# Reading a Mixed Surface: A Small Binder on a Nocardia Domain

## The target and its site

The target was a DUF5753 domain-containing protein from Nocardia, a bacterial protein whose sequence here may be only one domain of the whole. The binder was a minibinder of 81 residues. Nothing was tested at the bench: the structures and every effect on binding described below were computed by a model.

Target sequence: MPDVIPGLLQTEAYARAVLTACIAITGGRDDLDDAVAARMARQHVLTTGKNRFHMLLGEAALWRTVGDTTVMVDQLDHLAGMLDHPRLRLGIIPLTAEYRAPATNFVIYDRTQVLTETVSAELTITRPSEIALHEKTFTILAEQASYGTEAAELISVVAERRRTGTRPGGVG

Starting binder sequence: SESDGQLIIRAKTGPVFRVEYEQVPVDDPNVVRFRIRRIEQIEPPPNRPDGDGKATAEEWRLMEAVARRYLAEVEEAKARQ

Predicted starting complex, target first:
């Protein structure tokens, strides 16, 4: 999901908007509240235990509208705050980066597994040869990513544009 | 075994599945093929109003498709090595 913010980094309102769309696509039952609660509960992995995370996010996910302007601005502010998380290294791949590898997956490591996300599911991969393949791709993408102050600037540009409501040549 | 694998798939609608798969022998040493041996629901969806703890038929179908697509992507990636 290169144009959707990873589930572990979503605000509740953003997660609700994403899961609403997922249920509409999959034809699932009217259990949105439970699905949102489960998504938010899983984020506790970031605050408990001693695992370290390295997450990559394409800049496109900052620009793709999910929900309304308030949802997006709050989500981007939350994401910027996550740059200070002590056990998370968060990289953002600029849109201007040369194509070197498909950015088709969000990847989280804890040495023995890879997590990736599709429209309808989150996959946990544990087979060593498959982990190695994902690590190779992840390393290529990580070399292109912006971190820290540079990542914060990428986020700030998008958030500021949304706050001002500016639209090219027209009426919104 | 080294030819066997396991994939955990957490549906965004809640239920969790375990997919067991195995590598199938093929004549070309540069080609890898997989076959799904079993798909098992291992966690129920969140508490649902009519809940019996089972994933719906649609959820089963979609998660099998996710598993098959993942394995196809692995097969394709290995062919490029």
């Amino acid at each position: 999901m290169p144009d959707v913010i990873p589930g572990l980094l979503q605000t509740e309102a953003y997660a609700r908007a994403v899961l609403t769309a997922c249920i509409a696509i999959t034809g699932g039952r009217d259990d949105l509240d439970d699905a949102v609660a489960a998504r938010m509960a899983r984020q506790h992995v970031l605050t408990t235990g001693k695992n370290r995370f390295h997450m990559l996010l394409g800049e496109a996910a900052l620009w793709r509208t999910v929900g309304d302007t308030t949802v997006m601005v709050d989500q981007l502010d939350h994401l910027a705050g996550m740059l200070d998380h002590p056990r998370l290294r968060l990289g953002i791949i600029p849109l201007t980066a040369e194509y070197r590898a498909p950015a088709t997956n969000f990847v989280i490591y804890d040495r023995t597994q890879v997590l990736t996300e599709t429209v309808s599911a989150e996959l946990t991969i544990t087979r060593p040869s498959e982990i190695a393949l994902h690590e190779k791709t992840f390393t290529i993408l990580a070399e292109q990513a912006s971190y820290g102050t540079e990542a914060a600037e990428l986020i700030s540009v998008v958030a500021e544009r949304r706050r001002t409501g500016t639209r090219p040549g027209g009426v919104g | 075994s080294e030819s066997d694998g396991q994939l955990i798939i957490r549906a965004k609608t809640g239920p969790v599945f375990r997919v067991e798969y195995e590598q199938v022998p093929v004549d070309d040493p540069n080609v890898v093929r997989f076959r799904i041996r079993r798909i098992e629901q291992i966690e129920p969806p969140p508490n649902r109003p009519d809940g019996d703890g089972k994933a719906t038929a649609e959820e089963w179908r979609l998660m099998e498709a996710v598993a098959r697509r993942y394995l196809a992507e692995v097969e394709e990636a290995k062919a490029r090595q």

The site on the target combined an exposed strand, nearby loops and helices. The strand, Ala121 to Ile125, offered apolar side chains at Leu123 and Ile125 and backbone groups free to pair with another strand. Around it lay charge: Arg42 and Glu122 toward one end, Arg127 and Glu130 toward the other, and Arg29, Asp31 and Asp34 at the margin.

The starting binder laid its first strand along the target's strand, with backbone pairing from Ile8 to Thr124 and from Arg10 to Glu122. Its helix crossed the same surface, and its N-terminal loop ran toward Arg127. This design was the first baseline.

## The N-terminal loop, first strand and helix

The first variant combined two mutations, Gly5→Lys in the N-terminal loop and Tyr70→Phe in the helix. The modelled interface deteriorated sharply, so the baseline stayed as it was. Gly5 had hardly met the target, whereas Lys5 lay against Arg127, placing like charges close together. Phe70 kept Tyr70's packing on the target's Leu123, Ile125 and Glu130 but lost its hydrogen bond to Glu130. These contacts gave no clear reason for so large a drop, and the pair could not show which mutation mattered.

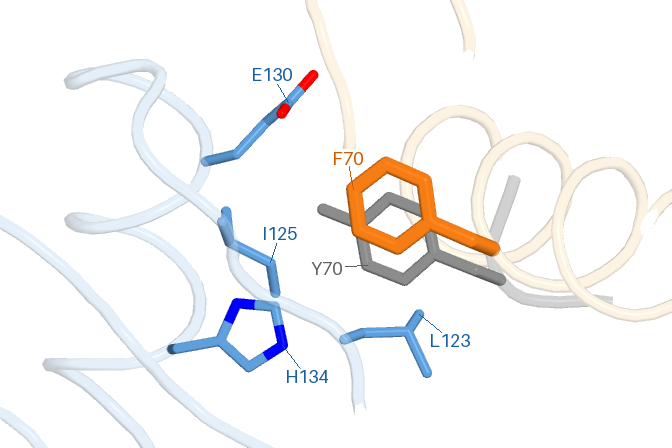
Close-up of Tyr70→Phe, with the old side chain gray, the new one orange and the target's Leu123, Ile125, Glu130 and His134 blue. Dashes in these pictures mark polar contacts in a single prediction; the discussion ignores those that don't recur across predictions.

The next variant joined Gly5→Lys with Lys12→Tyr, at the far end of the first strand. It was predicted to improve binding and became the new baseline. Lys12 had formed a salt bridge with the target's Glu117 while sitting near the like charge of Arg39. Tyr12 gave up that salt bridge, packed along Thr118 to Glu122 as well as on Leu19 and Arg39, and made side-chain hydrogen bonds to the backbone of Thr118 and Ala121. A broad aromatic ring with a polar hydroxyl plausibly suited this mixed patch, but the gain belonged to the pair, not to either mutation alone.

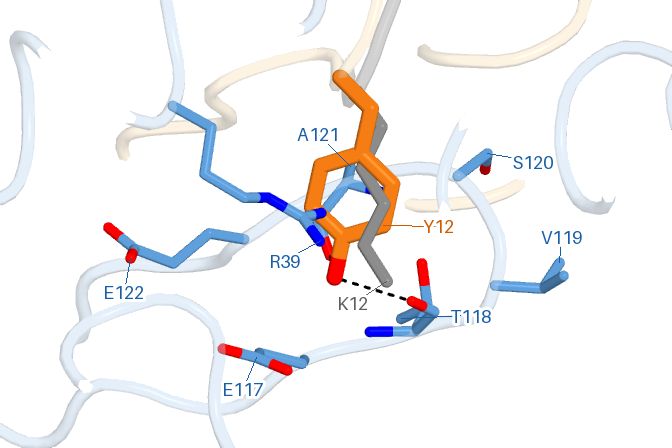
Close-up of Lys12→Tyr, with the target's Arg39, Glu117, Thr118, Val119, Ser120, Ala121 and Glu122.

Arg10→Met changed a side chain in the first strand, between the target's Arg42 and Glu122. Predicted binding was greatly reduced, and the baseline was kept. Met10 still packed on both residues and preserved the backbone pairing with Glu122, so the listed contacts explained little. One possible reason is charge: Arg can complement the acidic Glu122, and Met cannot.

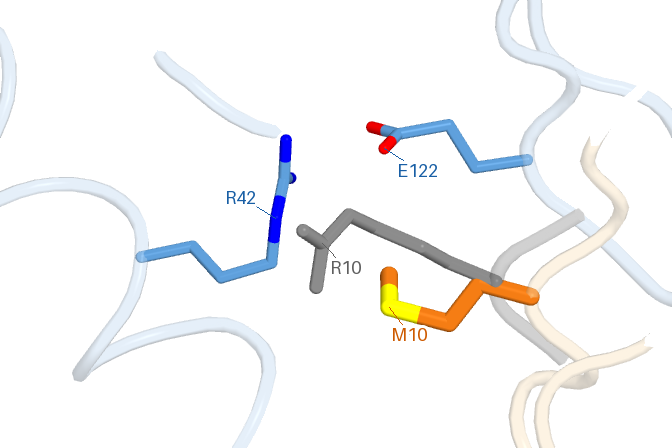
Close-up of Arg10→Met beside the target's Arg42 and Glu122.

Tyr70→Leu returned to the middle of the helix. This mutation was predicted to be severely harmful and was not carried forward. In the baseline, Tyr70 packed on Leu123, Ile125 and Glu130 and hydrogen-bonded to Glu130. The model could not place the Leu variant with confidence, so no new contacts could be read. Leu is apolar but lacks an aromatic ring, and losing that flat surface may have been the cost.

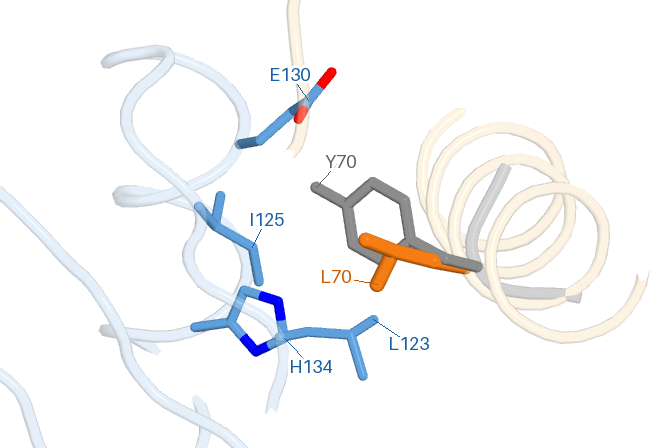
Close-up of Tyr70→Leu, laid onto the earlier design's pose, with the target's Leu123, Ile125, Glu130 and His134.

Lys5→Leu tested the loop position again, now on its own. The modelled interface deteriorated, though less drastically than with Leu at position 70, and the baseline stood. Leu5 still packed on Arg127 and removed the neighboring like charge, while the binder's Glu2 lost its packing on the target's Pro128. The drop therefore did not follow from charge repulsion. Perhaps this polar stretch of the target was a poor setting for a purely apolar side chain.

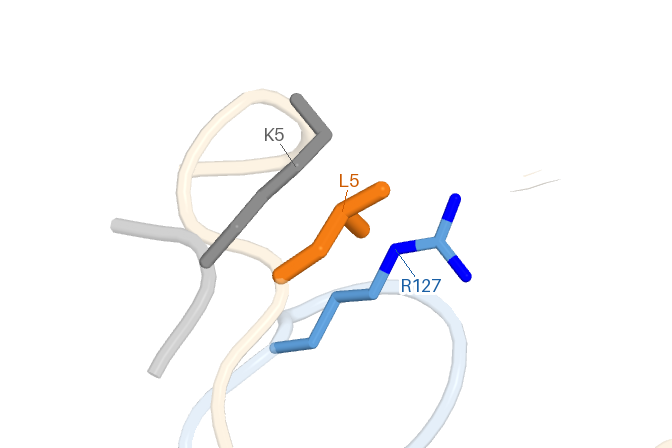
Close-up of Lys5→Leu beside the target's Arg127.

Another paired variant carried Arg10→Lys and Tyr70→Pro. Predicted binding was reduced by a wide margin, leaving the baseline in place. Neither new side chain could be positioned reliably, so there were no trustworthy contacts to compare. Lys keeps Arg's positive charge, whereas Pro disrupts helices and removes the aromatic ring. That makes Pro70 the likelier culprit, but the pair did not isolate it.

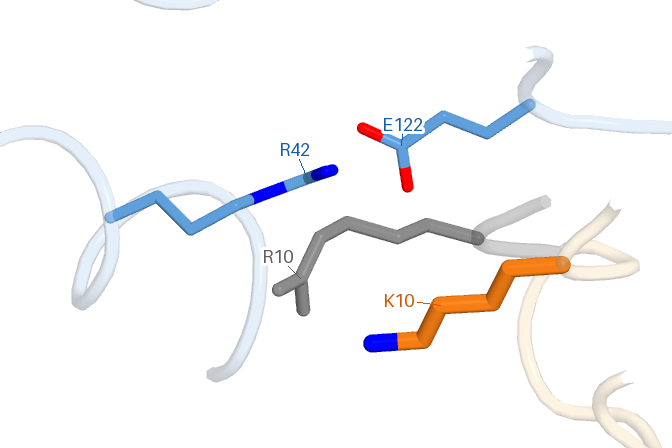
Close-up of Arg10→Lys, with the target's Arg42 and Glu122.

## An outlying loop and the middle of the strand

Asp50→Ser altered a loop at the edge of the binder. It was predicted to be harmless, with no appreciable change in binding, and the baseline was retained. Asp50 had formed a salt bridge with the target's Arg29 in the starting design, but in this baseline it held no steady contact, and neither did Ser50. The binder's Glu2 lost its salt bridge with Arg127 and its contacts with Pro128 and Ser129. A side chain without a steady partner probably had little to lose.

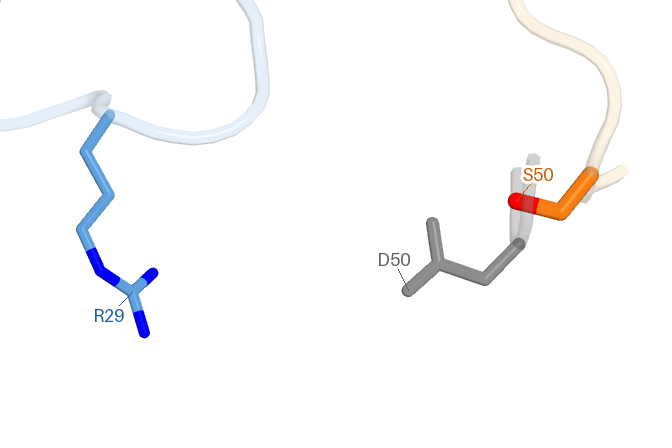
Close-up of Asp50→Ser near the target's Arg29.

Ala11→Gly removed a single methyl group from the first strand. The variant was predicted to impair binding badly, so Ala11 remained in the baseline. Both residues only grazed the target's Ser120 and Ala121, so the direct contacts did not account for the result. Elsewhere, Glu2 lost its salt bridge with Arg127 and its packing on Pro128, although Thr13 and Tyr21 gained contacts. Gly is more flexible than Ala, which may have loosened the strand.

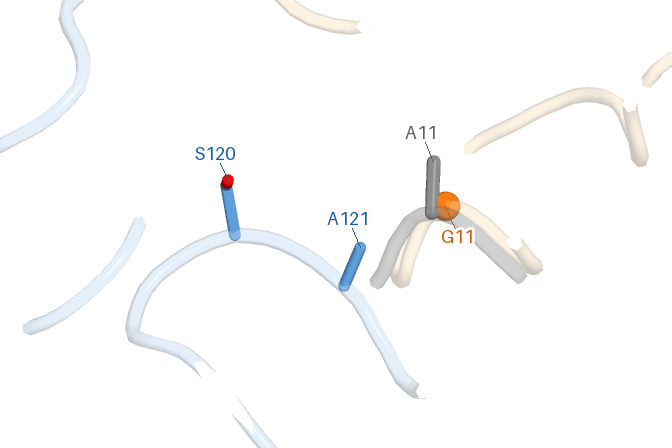
Close-up of Ala11→Gly beside the target's Ser120 and Ala121.

## The N-terminal segment along Thr126 and Arg127

Gln6→Pro was placed just before the first strand. The modelled interface improved, and this variant became the new baseline. Gln6 had made only fleeting contact with the target's Thr126; at Pro6 the binder's backbone hydrogen-bonded to it. Ser3 and Lys5 also gained backbone hydrogen bonds to Arg127, and Lys5 packed on Pro128, while Glu2's salt bridge with Arg127 disappeared. Pro is rigid, so it may have helped hold the loop in a shape that favored these contacts.

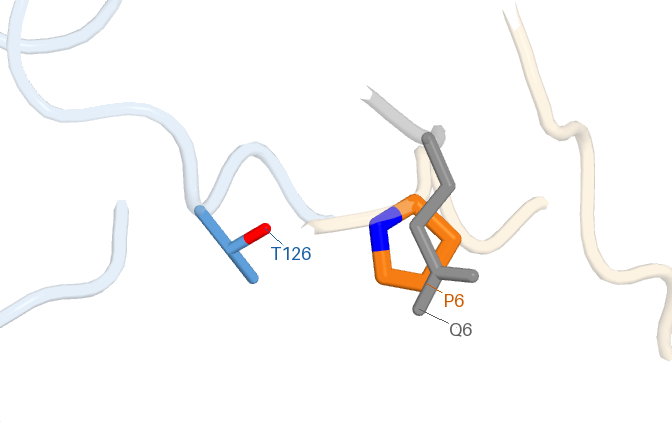
Close-up of Gln6→Pro with the target's Thr126.

Glu2→Leu exchanged an acidic side chain for an apolar one near the start of the chain. Predicted binding was essentially unchanged, and the baseline was not replaced. Glu2 had packed on Arg127, Pro128 and Ser129, with hydrogen bonds to Arg127 and Ser129. Leu2 kept only the packing on Pro128, and Lys5 lost its packing on Arg127 and Pro128. The contacts did not explain why so many losses cost so little.

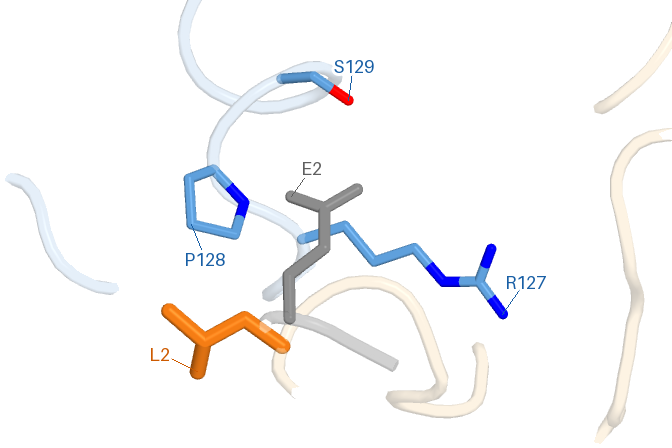
Close-up of Glu2→Leu near the target's Arg127, Pro128 and Ser129.

Leu7→Gln put a polar side chain at the beginning of the first strand. It was predicted to be strongly harmful, and the baseline held. Leu7 had packed on the target's Leu123. Gln7 instead packed on Ile125 and Arg127 and hydrogen-bonded to Glu130 and to the backbone of Thr126. Meanwhile, Ser3 and Lys5 lost their backbone hydrogen bonds to Arg127. Polar Gln was probably a poor substitute for Leu against an apolar neighbor, and its new hydrogen bonds did not compensate.

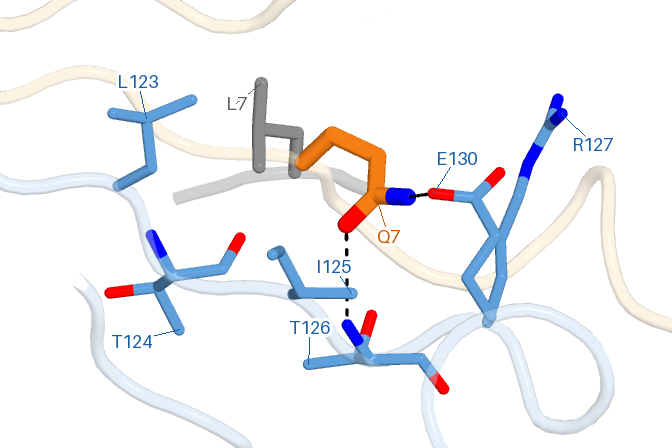
Close-up of Leu7→Gln with the target's Leu123, Thr124, Ile125, Thr126, Arg127 and Glu130.

## The helix, the loop and the second strand

Glu58→Ser altered the beginning of the helix. The effect on predicted binding was negligible, and the baseline was kept. Glu58 had only brushed the target's Thr26, Gly27 and Arg29, and Ser58 held no steady contact at all. The binder's Leu62 gained packing on Ser120. With so little contact at the outset, the loss of Glu's charge and size was probably of small consequence.

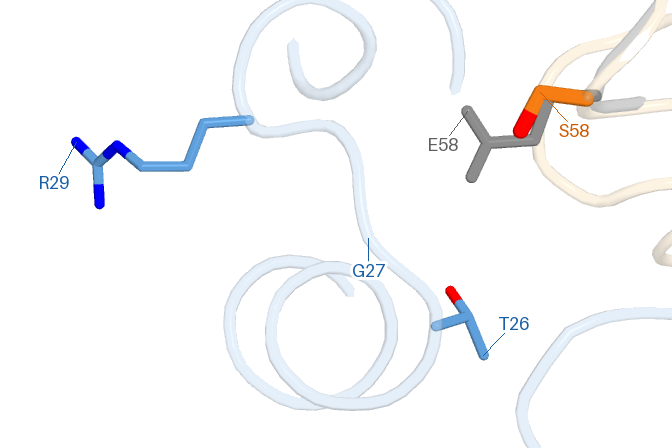
Close-up of Glu58→Ser near the target's Thr26, Gly27 and Arg29.

Lys5→Gln replaced the charged loop side chain with a neutral polar one. Predicted binding was about the same, so Lys5 stayed in the baseline. Gln5 kept the backbone hydrogen bond to Arg127 and packing on that residue, and its side chain hydrogen-bonded to Thr126. It lost the packing on Thr126 and Pro128, and Pro6 lost its backbone hydrogen bond to Thr126. Gln's polarity may have been enough here without a positive charge.

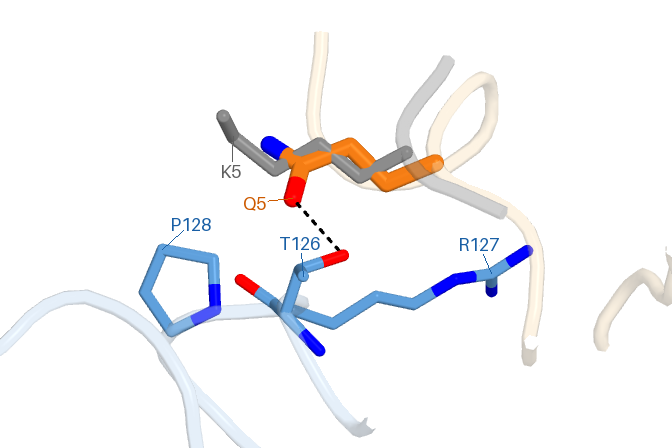
Close-up of Lys5→Gln with the target's Thr126, Arg127 and Pro128.

Tyr21→Leu changed the second strand where it faced the target's Arg127 and Glu130. The modelled interface deteriorated severely, and the mutation was not carried forward. Tyr21 had packed on both residues and hydrogen-bonded to both, whereas Leu21 scarcely met either. Ser3 and Lys5 also lost their backbone hydrogen bonds to Arg127, although Glu2 gained a salt bridge there. Leu has neither the hydroxyl nor the aromatic ring of Tyr, a likely handicap between two charged residues.

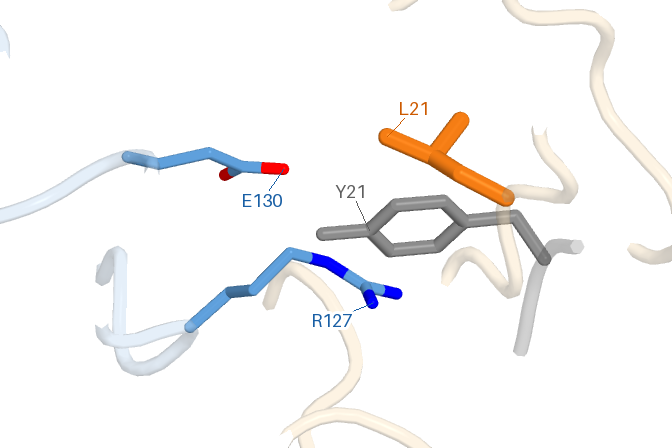
Close-up of Tyr21→Leu with the target's Arg127 and Glu130.

Tyr70→Phe was then tried alone on the current baseline. It was predicted to be helpful, and the variant became the new baseline. Phe70 kept its packing on Leu123 and Ile125 but lost both the packing on Glu130 and the hydrogen bond to it. A more apolar ring may have suited the two apolar neighbors. The same mutation had accompanied a sharp drop when paired with Gly5→Lys in the starting design, so its value appeared to depend on its surroundings, in a way the contacts did not explain.

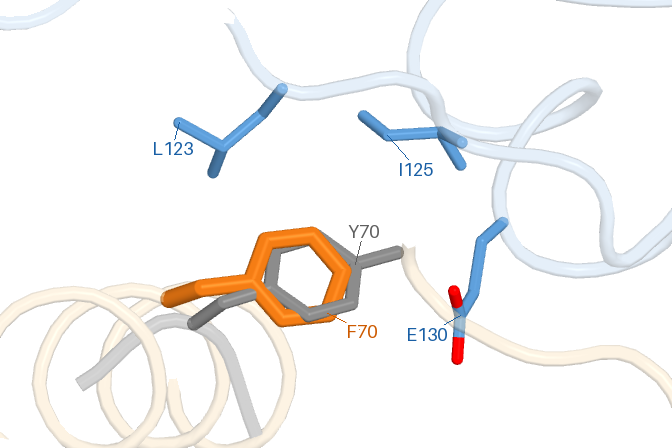
Close-up of Tyr70→Phe with the target's Leu123, Ile125 and Glu130.

## What this target wants from a binder

The overall best design was this one, carrying Gly5→Lys, Gln6→Pro, Lys12→Tyr and Tyr70→Phe. Its predicted binding was far better than that of the starting design.

Final binder sequence: SESDKPLIIRAYTGPVFRVEYEQVPVDDPNVVRFRIRRIEQIEPPPNRPDGDGKATAEEWRLMEAVARRFLAEVEEAKARQ

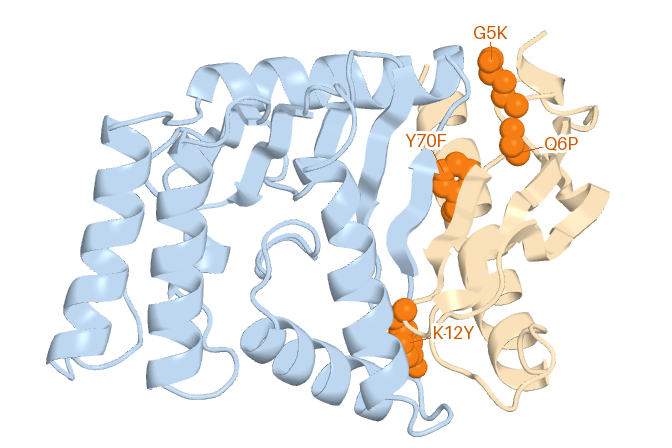
The whole final complex, with the target pale blue, the binder pale orange and the side chains that differ from the start shown as orange spheres.

The predictions favored an apolar center with polar and aromatic contacts around it. Against the target's Leu123, position 7 called for an apolar side chain such as Leu, and polar Gln was costly. Position 70 favored an aromatic ring facing Leu123 and Ile125: Phe was preferred in the later design, while Leu was poor. Pro there remained suspect, though it was tested only alongside another mutation.

Near Arg127 and Glu130, Tyr21 offered both a ring and a hydroxyl, and Leu did not replace it. Position 5 accepted Lys or Gln but not Leu, which argues for a polar side chain. Pro6 was favored just before the strand. At the other end, Arg10 was preferred over Met, while Lys was never tested there alone. Tyr12 looked promising, though its gain was shared with Lys5.

Ala11 was worth keeping even though it hardly touched the target, since Gly there was costly. Positions 2, 50 and 58 tolerated the single changes tried, so they offer more freedom. Above all, the predictions advised against trading the central apolar contacts for new hydrogen bonds, and against assuming that a mutation will behave the same way in every design.